# Mutations in a minibinder against Immunity protein 10

The target is Immunity protein 10 from Streptomyces.

Target sequence: MKFWRKKPQTSDWVIRHVESGESIPGMVFTIYVAESDASEDVRYFDLQCALGEPTAQDVDLELDSYCIVNDAGGVQFGGLDEVTMGPDGLVLSFQDDAVEELELSSHVVTLGIDSAIDVDEVRAGLRKVLSYGNPRKVPQMNL

Starting binder sequence: MKVTKEEVKKVLKEVAKEYGANLAPVDITLSDGESLAVQVPVPKDSDGDLIGEIAEDIKERLEEIEEENERQ

Co-folded model of the target and the binder:
Amino acid sequence: MKFWRKKPQTSDWVIRHVESGESIPGMVFTIYVAESDASEDVRYFDLQCALGEPTAQDVDLELDSYCIVNDAGGVQFGGLDEVTMGPDGLVLSFQDDAVEELELSSHVVTLGIDSAIDVDEVRAGLRKVLSYGNPRKVPQMNL
Amino acid sequence: MKVTKEEVKKVLKEVAKEYGANLAPVDITLSDGESLAVQVPVPKDSDGDLIGEIAEDIKERLEEIEEENERQ
């Protein structure tokens, strides 16, 4: 046993595929992070926001934030407390409602980032999407 | 409008799970003349025809809820 060895770090899964851009031109921006480029049975987070300002009805209905979709079929507006991109990857800390809606096993999801991934694309996409709309729903970002 | 905020949010979440969660702005006019100007969940790479179909589905679901509420 090495005398300065930290506890082995584990991630829930590793980002090996990223897509970002306007999924509907002029209307929606997305940052999609996934375990692979497979079309089925892949773990993913698809984080998205509108490009236009929220309407008064969007605000009243609490649709005035980013939206998170995942592989469980969950759809959550807002729901992040904190996002950290560090040397070990990406750490997402979720609120109770998001854990329930996205069927997460923990409030904290730790994702590795494959060496082939453009980390700057992920960072820029997250910063853009997560700052959209209602300031109260914007997580603390350590990007 | 004769539906609650919760009923509208529920319909929008159901539609998002069925079609996709990309938000596109639409105007929906209900049969009683009331309108919603909301972000509507649609699939990635949607075109105007599909967005219109999803908006019509939302309208129909909301009008069904209005009719049920009026019977009660």

Every structure and every change in binding described here is computed, not measured.

## A37D

On this prediction, A37D would make binding about the same. Binder residue 37, in strand 2, hydrogen bonds to target T55 and Q57 through its backbone, which aspartate can do just as alanine does. Elsewhere, binder N22 loses its backbone hydrogen bond to target Q48. The starting design remains the template, meaning the best design so far, on which the next mutant is built.

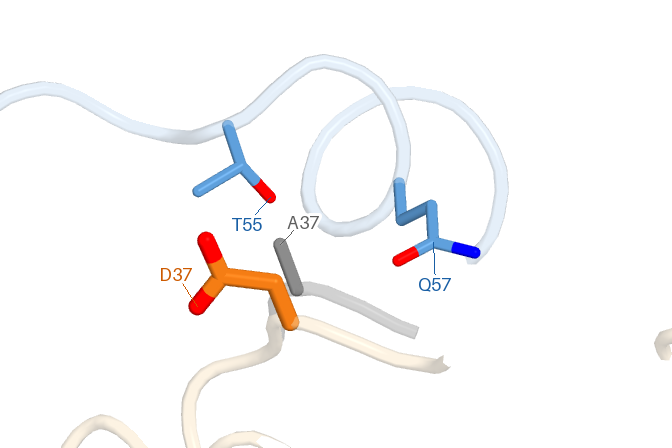
A37D beside target T55 and Q57, with the old side chain in gray, the new one in orange and target residues in blue. Dashes in these pictures mark polar contacts in a single prediction; a bond that most other predictions lack is treated as absent in the text.

## D49E

The sequence containing D49E is predicted to bind with essentially unchanged tightness. This position in binder helix 2 has no lasting contact with the target as either aspartate or glutamate, and the mutation preserves its charge. It is not kept.

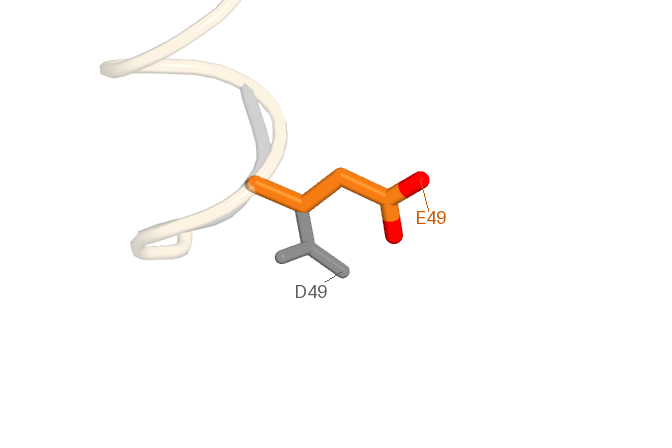
D49E, with no target residue near enough to be drawn.

## A21G, L23I and P41I

Together, A21G, L23I and P41I appear to improve predicted binding. In binder strand 1, L23 rests against target F77, whereas I23 also reaches target V28, C49, A50 and C67 and makes a backbone hydrogen bond to target Q48. In strand 2, I41 meets target V75, where proline had no stable contact. In the loop, G21 gives up alanine's contacts with target V69 and V75 but keeps its backbone bond to Q48.

Binder N22 loses its backbone bond to target Q48, and binder Q39 its packing against target D58. Fuller coverage of a hydrophobic patch plausibly outweighs these losses, though no single mutation can take the credit. This mutant becomes the template.

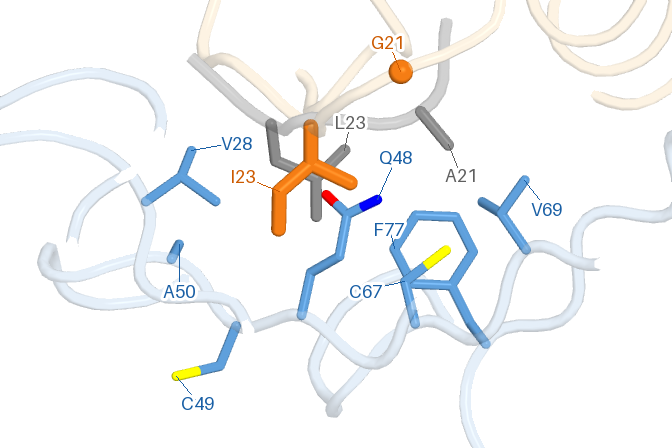
L23I and A21G with target V28, Q48, C49, A50, C67, V69 and F77.

## K5S

The K5S mutant seems, as modelled, to bind about as strongly as the template. K5, in binder helix 1, lies against target D60 and L61 and hydrogen bonds to the D60 backbone, while serine only grazes L61. The lysine's contacts therefore probably contribute little. The template retains K5.

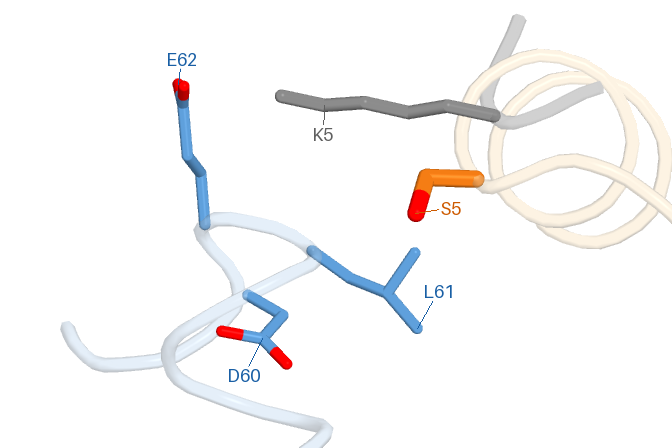
K5S near target D60, L61 and E62.

## K9H

By this prediction, K9H would weaken binding. K9, also in binder helix 1, packs against target L61. Histidine instead hydrogen bonds to the L61 backbone and touches target L63. Binder Q39 gains a hydrogen bond to target D58, while binder V38 loses contact with target Q57. A long, positively charged side chain may suit this acidic stretch of the target better than a short, mostly neutral ring. K9 stays.

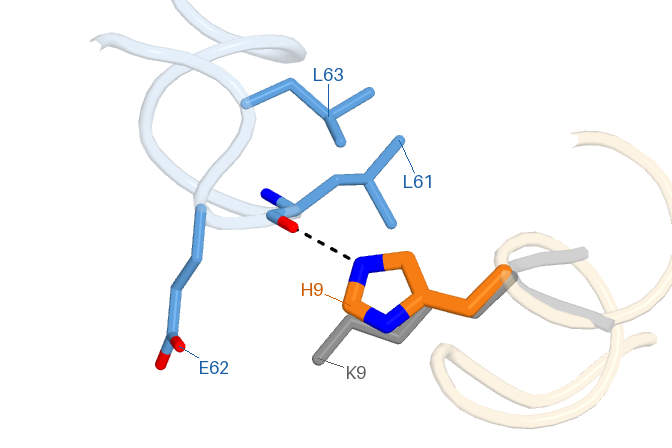
K9H near target L61, E62 and L63.

## K9M, A24S and P25I

The sequence containing K9M, A24S and P25I is predicted to bind more loosely. In the template, binder K9 contacts target L61, and in binder strand 1, A24 brushes target I24 and P25 sits against target M27. The mutant cannot be placed reliably on the target, so there are no new contacts to explain the loss or to single out a cause. None of these mutations is carried forward.

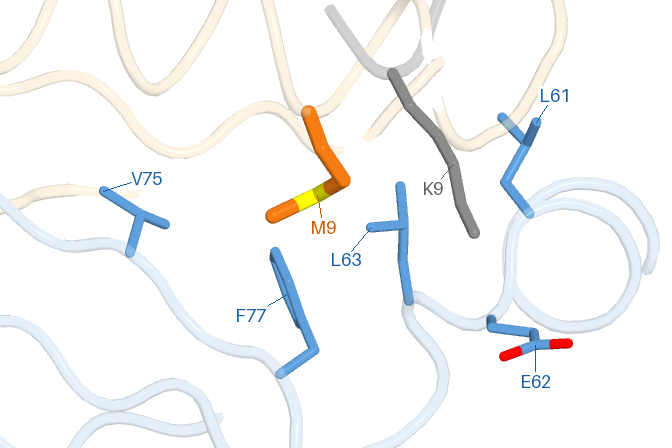
K9M with target L61, E62, L63, V75 and F77.

## L36Q

L36Q appears to impair computed binding. L36, in binder strand 2, only skims target Q57, whereas glutamine packs against it and forms a hydrogen bond. Binder Q39 also gains a hydrogen bond to the backbone of target L63. The added contacts do not explain the decline, although a polar group must shed water to bond at an interface and may not recover that cost. The template keeps L36.

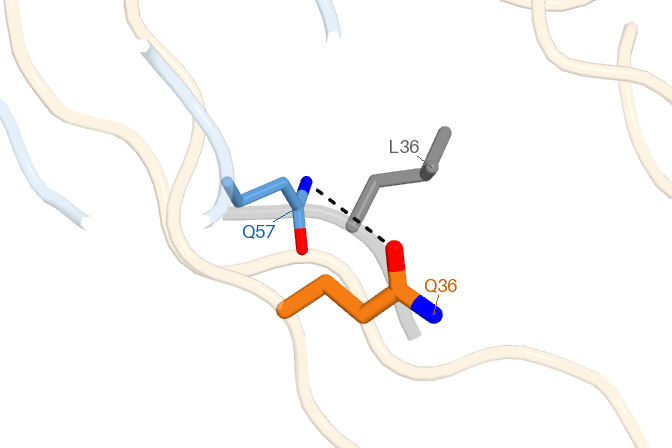
L36Q beside target Q57.

## K13T, V38K and Q39R

The mutant with K13T, V38K and Q39R seems, in the prediction, to bind less strongly than the template. Before mutation, K13 in binder helix 1 forms a salt bridge with target E101. In binder strand 2, V38 lies against target Q57 and L63, and the Q39 backbone bonds to target D58.

No dependable binding arrangement emerges for the mutant. Removing a salt bridge or putting a charge at a hydrophobic contact could each be costly, but the effects cannot be separated. The template is unchanged.

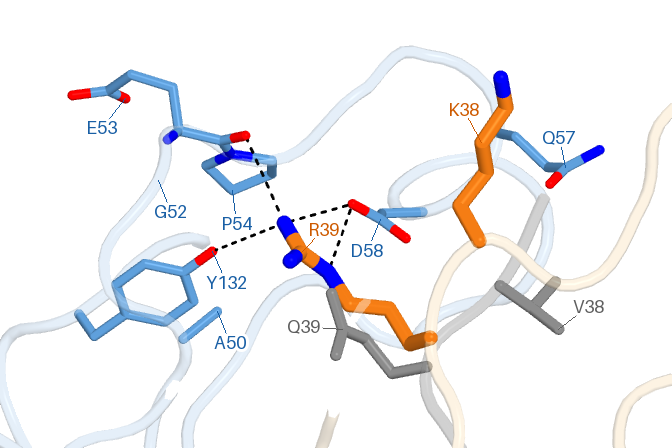
Q39R and V38K with target residues including A50, E53, Q57 and D58.

## N22L

On this prediction, N22L would make binding weaker. N22, in binder strand 1, hydrogen bonds to target S23 and leans on target Q48, and leucine keeps only the Q48 contact. Its neighbor I23 loses target V28 and A50, while contact with target Q57 passes from binder V38 to L36. Leucine may thus disturb the seating of I23, and it is not adopted.

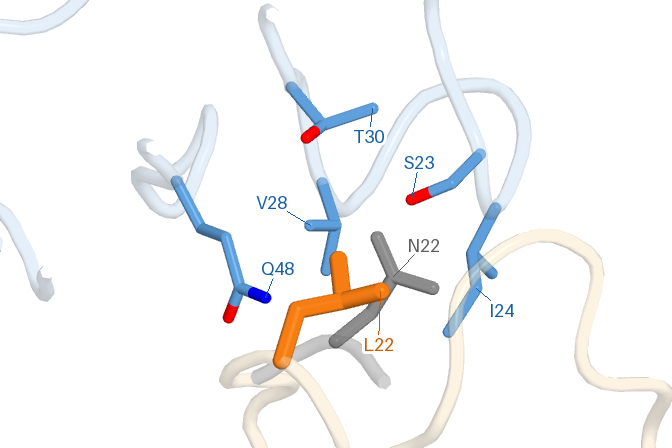
N22L among target S23, I24, V28, T30 and Q48.

## G21W

The sequence containing G21W is expected to bind more loosely. The backbone hydrogen bond from this binder loop residue to target Q48 survives, so the contacts offer no explanation. Tryptophan finds no steady packing partner, and the loop may prefer glycine's small size or backbone freedom. G21 stays.

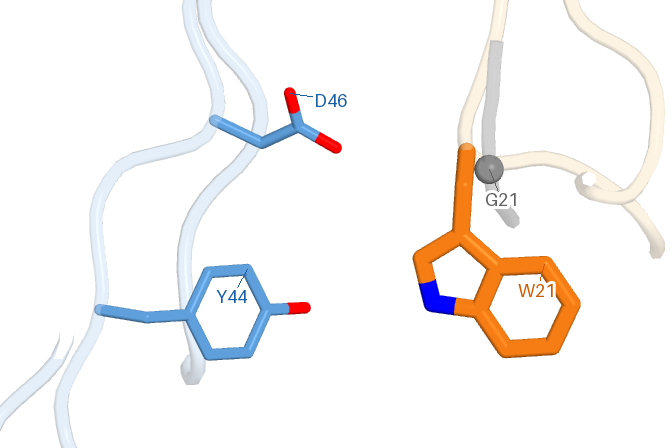
G21W near target Y44 and D46.

## A16M

A16M appears to have little effect on predicted binding. A16, in binder helix 1, touches target V75, and the longer methionine reaches target F77 as well. Meanwhile, binder V38 loses contact with target Q57, so the gain and the loss may cancel. The template keeps A16.

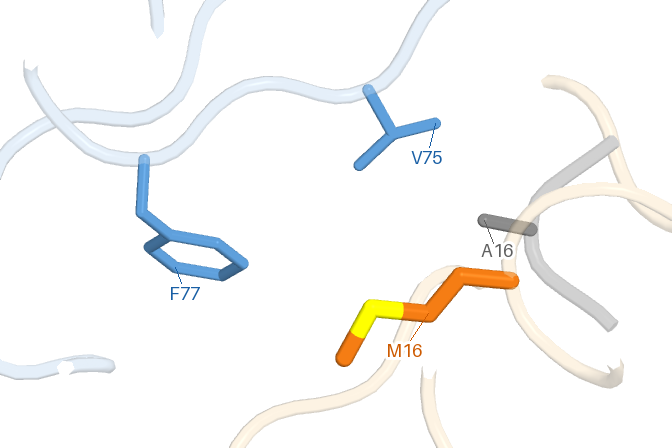
A16M beside target V75 and F77.

## N22S

The N22S mutant seems, as modelled, to bind more strongly than the template. Serine gives up asparagine's hydrogen bond to target S23 and its packing against target Q48, making only glancing contact with these and target V28. Elsewhere, binder K44 gains a salt bridge with target D46. Given the result for leucine, a small side chain here may help strand 1 settle against the target. N22S joins the template.

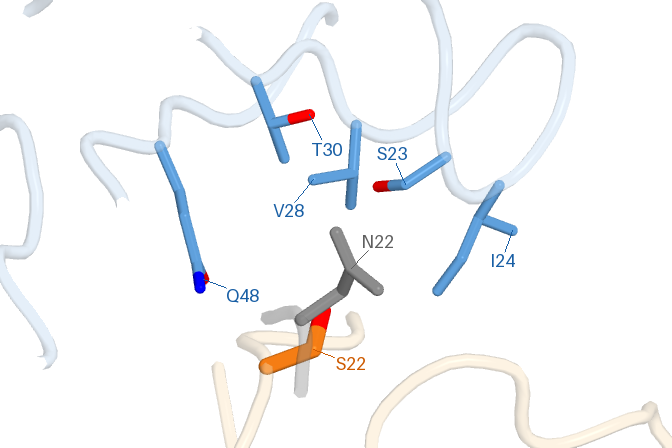
N22S among target S23, I24, V28, T30 and Q48.

## L30F

On this prediction, L30F would make binding much stronger. Neither leucine nor phenylalanine at this position in binder strand 1 holds a steady contact with the target, and the only contact change is a lost salt bridge between binder K5 and target D60. The contacts do not explain the gain. One untested possibility is that the larger ring steadies the binder's own fold. L30F is carried forward.

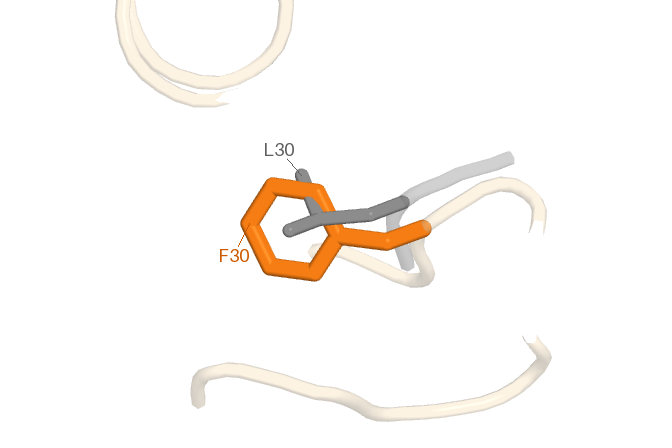
L30F, with no target residue close enough to show.

## G21H

The sequence containing G21H is predicted to bind more loosely. Like tryptophan, histidine preserves the backbone bond to target Q48 and adds no lasting contact. The similar outcomes for two different rings suggest that this binder loop tolerates bulk poorly or depends on glycine's flexibility. The template keeps G21.

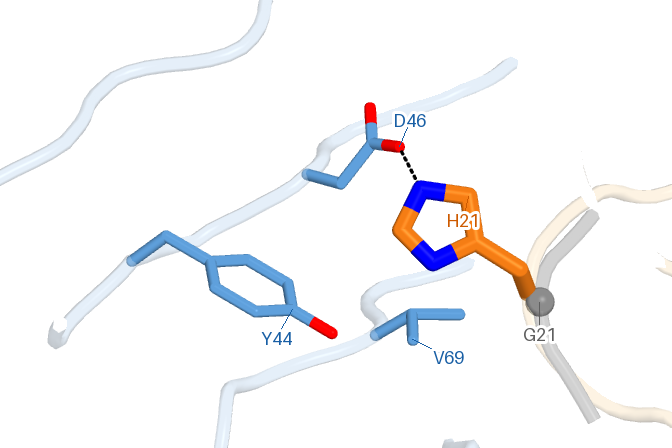
G21H near target Y44, D46 and V69.

## S22T

S22T appears to impair modelled binding. Threonine hydrogen bonds to target S23 and Q48, which serine only brushes, but binder I41 loses its contact with target F77. Serine has now fared better than both asparagine and threonine despite their hydrogen bonds, which suggests that small size matters more here than bonding. S22 stays.

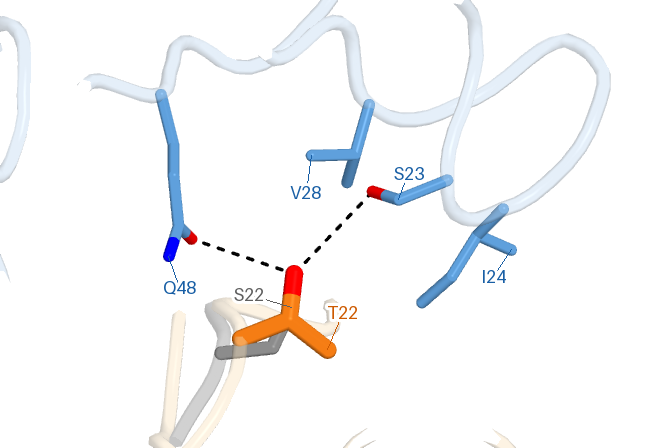
S22T among target S23, I24, V28 and Q48.

## A37S

The A37S mutant seems, in the prediction, to bind less strongly than the template. Its backbone bonds to target T55 and Q57 persist, while binder K5 trades packing against target L61 for a hydrogen bond to the target D60 backbone. These changes give no clear reason for the loss. Aspartate is tolerated here in the starting design, so polarity alone is an unlikely cause. A37 is retained.

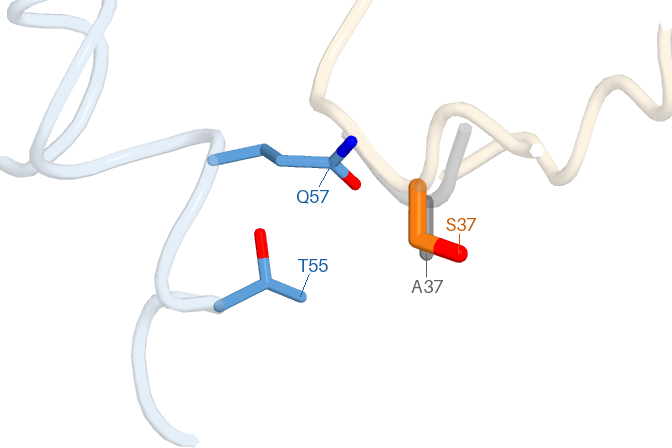
A37S beside target T55 and Q57.

## I23Y

By this prediction, I23Y would make binding much weaker. Tyrosine keeps most of isoleucine's contacts, including the backbone bond to target Q48, but loses target C67 and adds a hydrogen bond to the target L63 backbone. Binder I41 exchanges target F77 for C67, and binder V38 loses target Q57.

A new salt bridge from binder K17 to target E101 and a hydrogen bond from binder Q39 to target D58 evidently do not compensate. The long ring with its polar tip probably fits this hydrophobic site poorly and unsettles the packing around it. I23 stays.

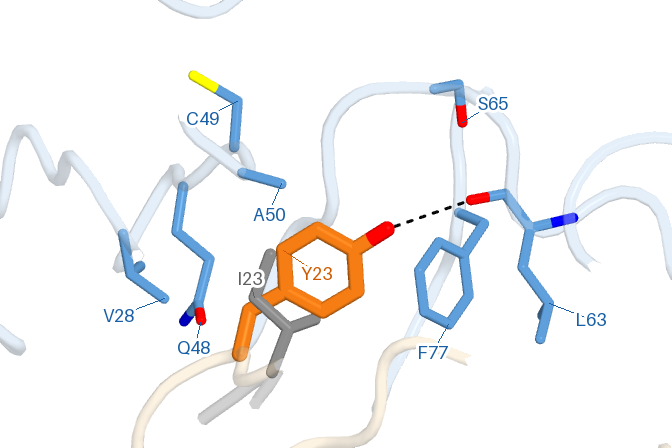
I23Y with target V28, Q48, C49, A50, L63, S65 and F77.

## K9H on the template with N22S and L30F

On this template, the sequence containing K9H is predicted to bind far more loosely. Here binder K9 both packs against target L61 and forms a salt bridge with target E62, and histidine replaces these with a hydrogen bond to the L61 backbone. Binder K5 takes up a salt bridge with E62 and binder K13 gains packing against target E101, but binder I41 loses target F77. The repeated decline supports a preference for lysine at position 9, and the mutation is again left out.

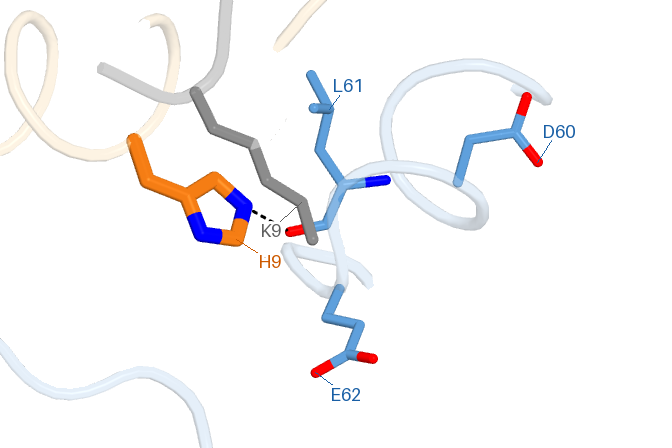
K9H near target D60, L61 and E62.

## S22Y, L36M and A37F

Together, S22Y, L36M and A37F appear to impair predicted binding severely. Binder Y22 packs against target S23, T30 and Q48, where serine made only light contact. Binder M36 loosens leucine's contact with target Q57, and F37 keeps its backbone bonds while adding packing against target T55.

Binder K17 gains a salt bridge with target E101, but binder K5 loses target L61 and binder I41 loses target F77. Bulk at position 22 is a plausible cause given the earlier mutants, though it is not isolated here. The template is unchanged.

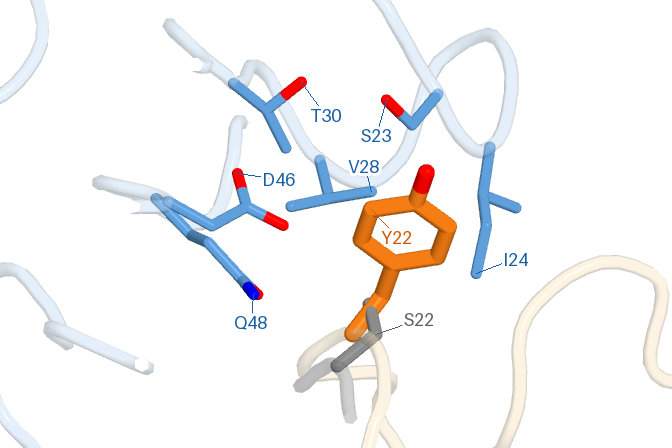
S22Y among target S23, I24, V28, T30, D46 and Q48.

## The final design and what the target favors

The best design carries A21G, N22S, L23I, L30F and P41I. It is predicted to bind far better than the starting design, and its interface is modelled with confidence.

Final binder sequence: MKVTKEEVKKVLKEVAKEYGGSIAPVDITFSDGESLAVQVIVPKDSDGDLIGEIAEDIKERLEEIEEENERQ

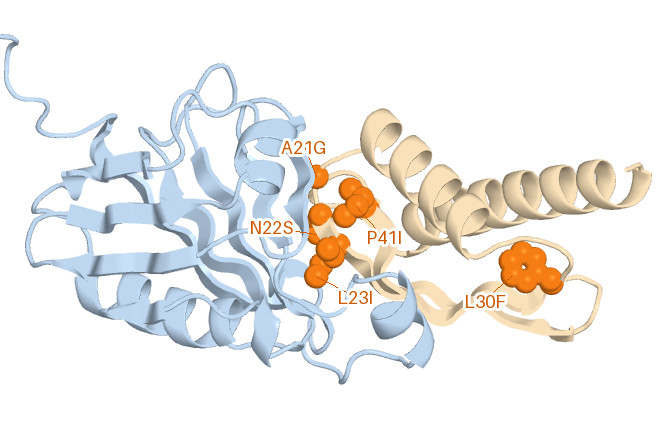
The final complex, with the target in pale blue, the binder in pale orange and side chains that differ from the start as orange spheres.

The predictions favor a binder that covers the target's hydrophobic strand surface with aliphatic side chains. Binder I23 sits against target V28, C49, A50, C67 and F77, and binder I41 against target V75 and F77, although their benefit is seen only in combination with G21. Backbone hydrogen bonds surround this patch, from binder G21 and I23 to target Q48, and from binder S35, A37 and Q39 to the target segment containing T55, Q57 and D58.

Small residues are preferred just before I23, with glycine at 21 and serine at 22. In strand 2, leucine does better than glutamine at 36, and alanine better than serine at 37. Binder K9, K13 and K44 pair with target E62, E101 and D46 respectively, and the evidence for needing lysine is strongest at position 9. Phenylalanine at binder position 30 is strongly favored despite having no steady target contact.

The predictions argue against rings at binder positions 21 and 9, tyrosine at 23 and side chains larger than serine at 22. They also give little reason to add hydrogen bonds for their own sake, since several mutants gain one and still lose predicted affinity, often while losing packing elsewhere.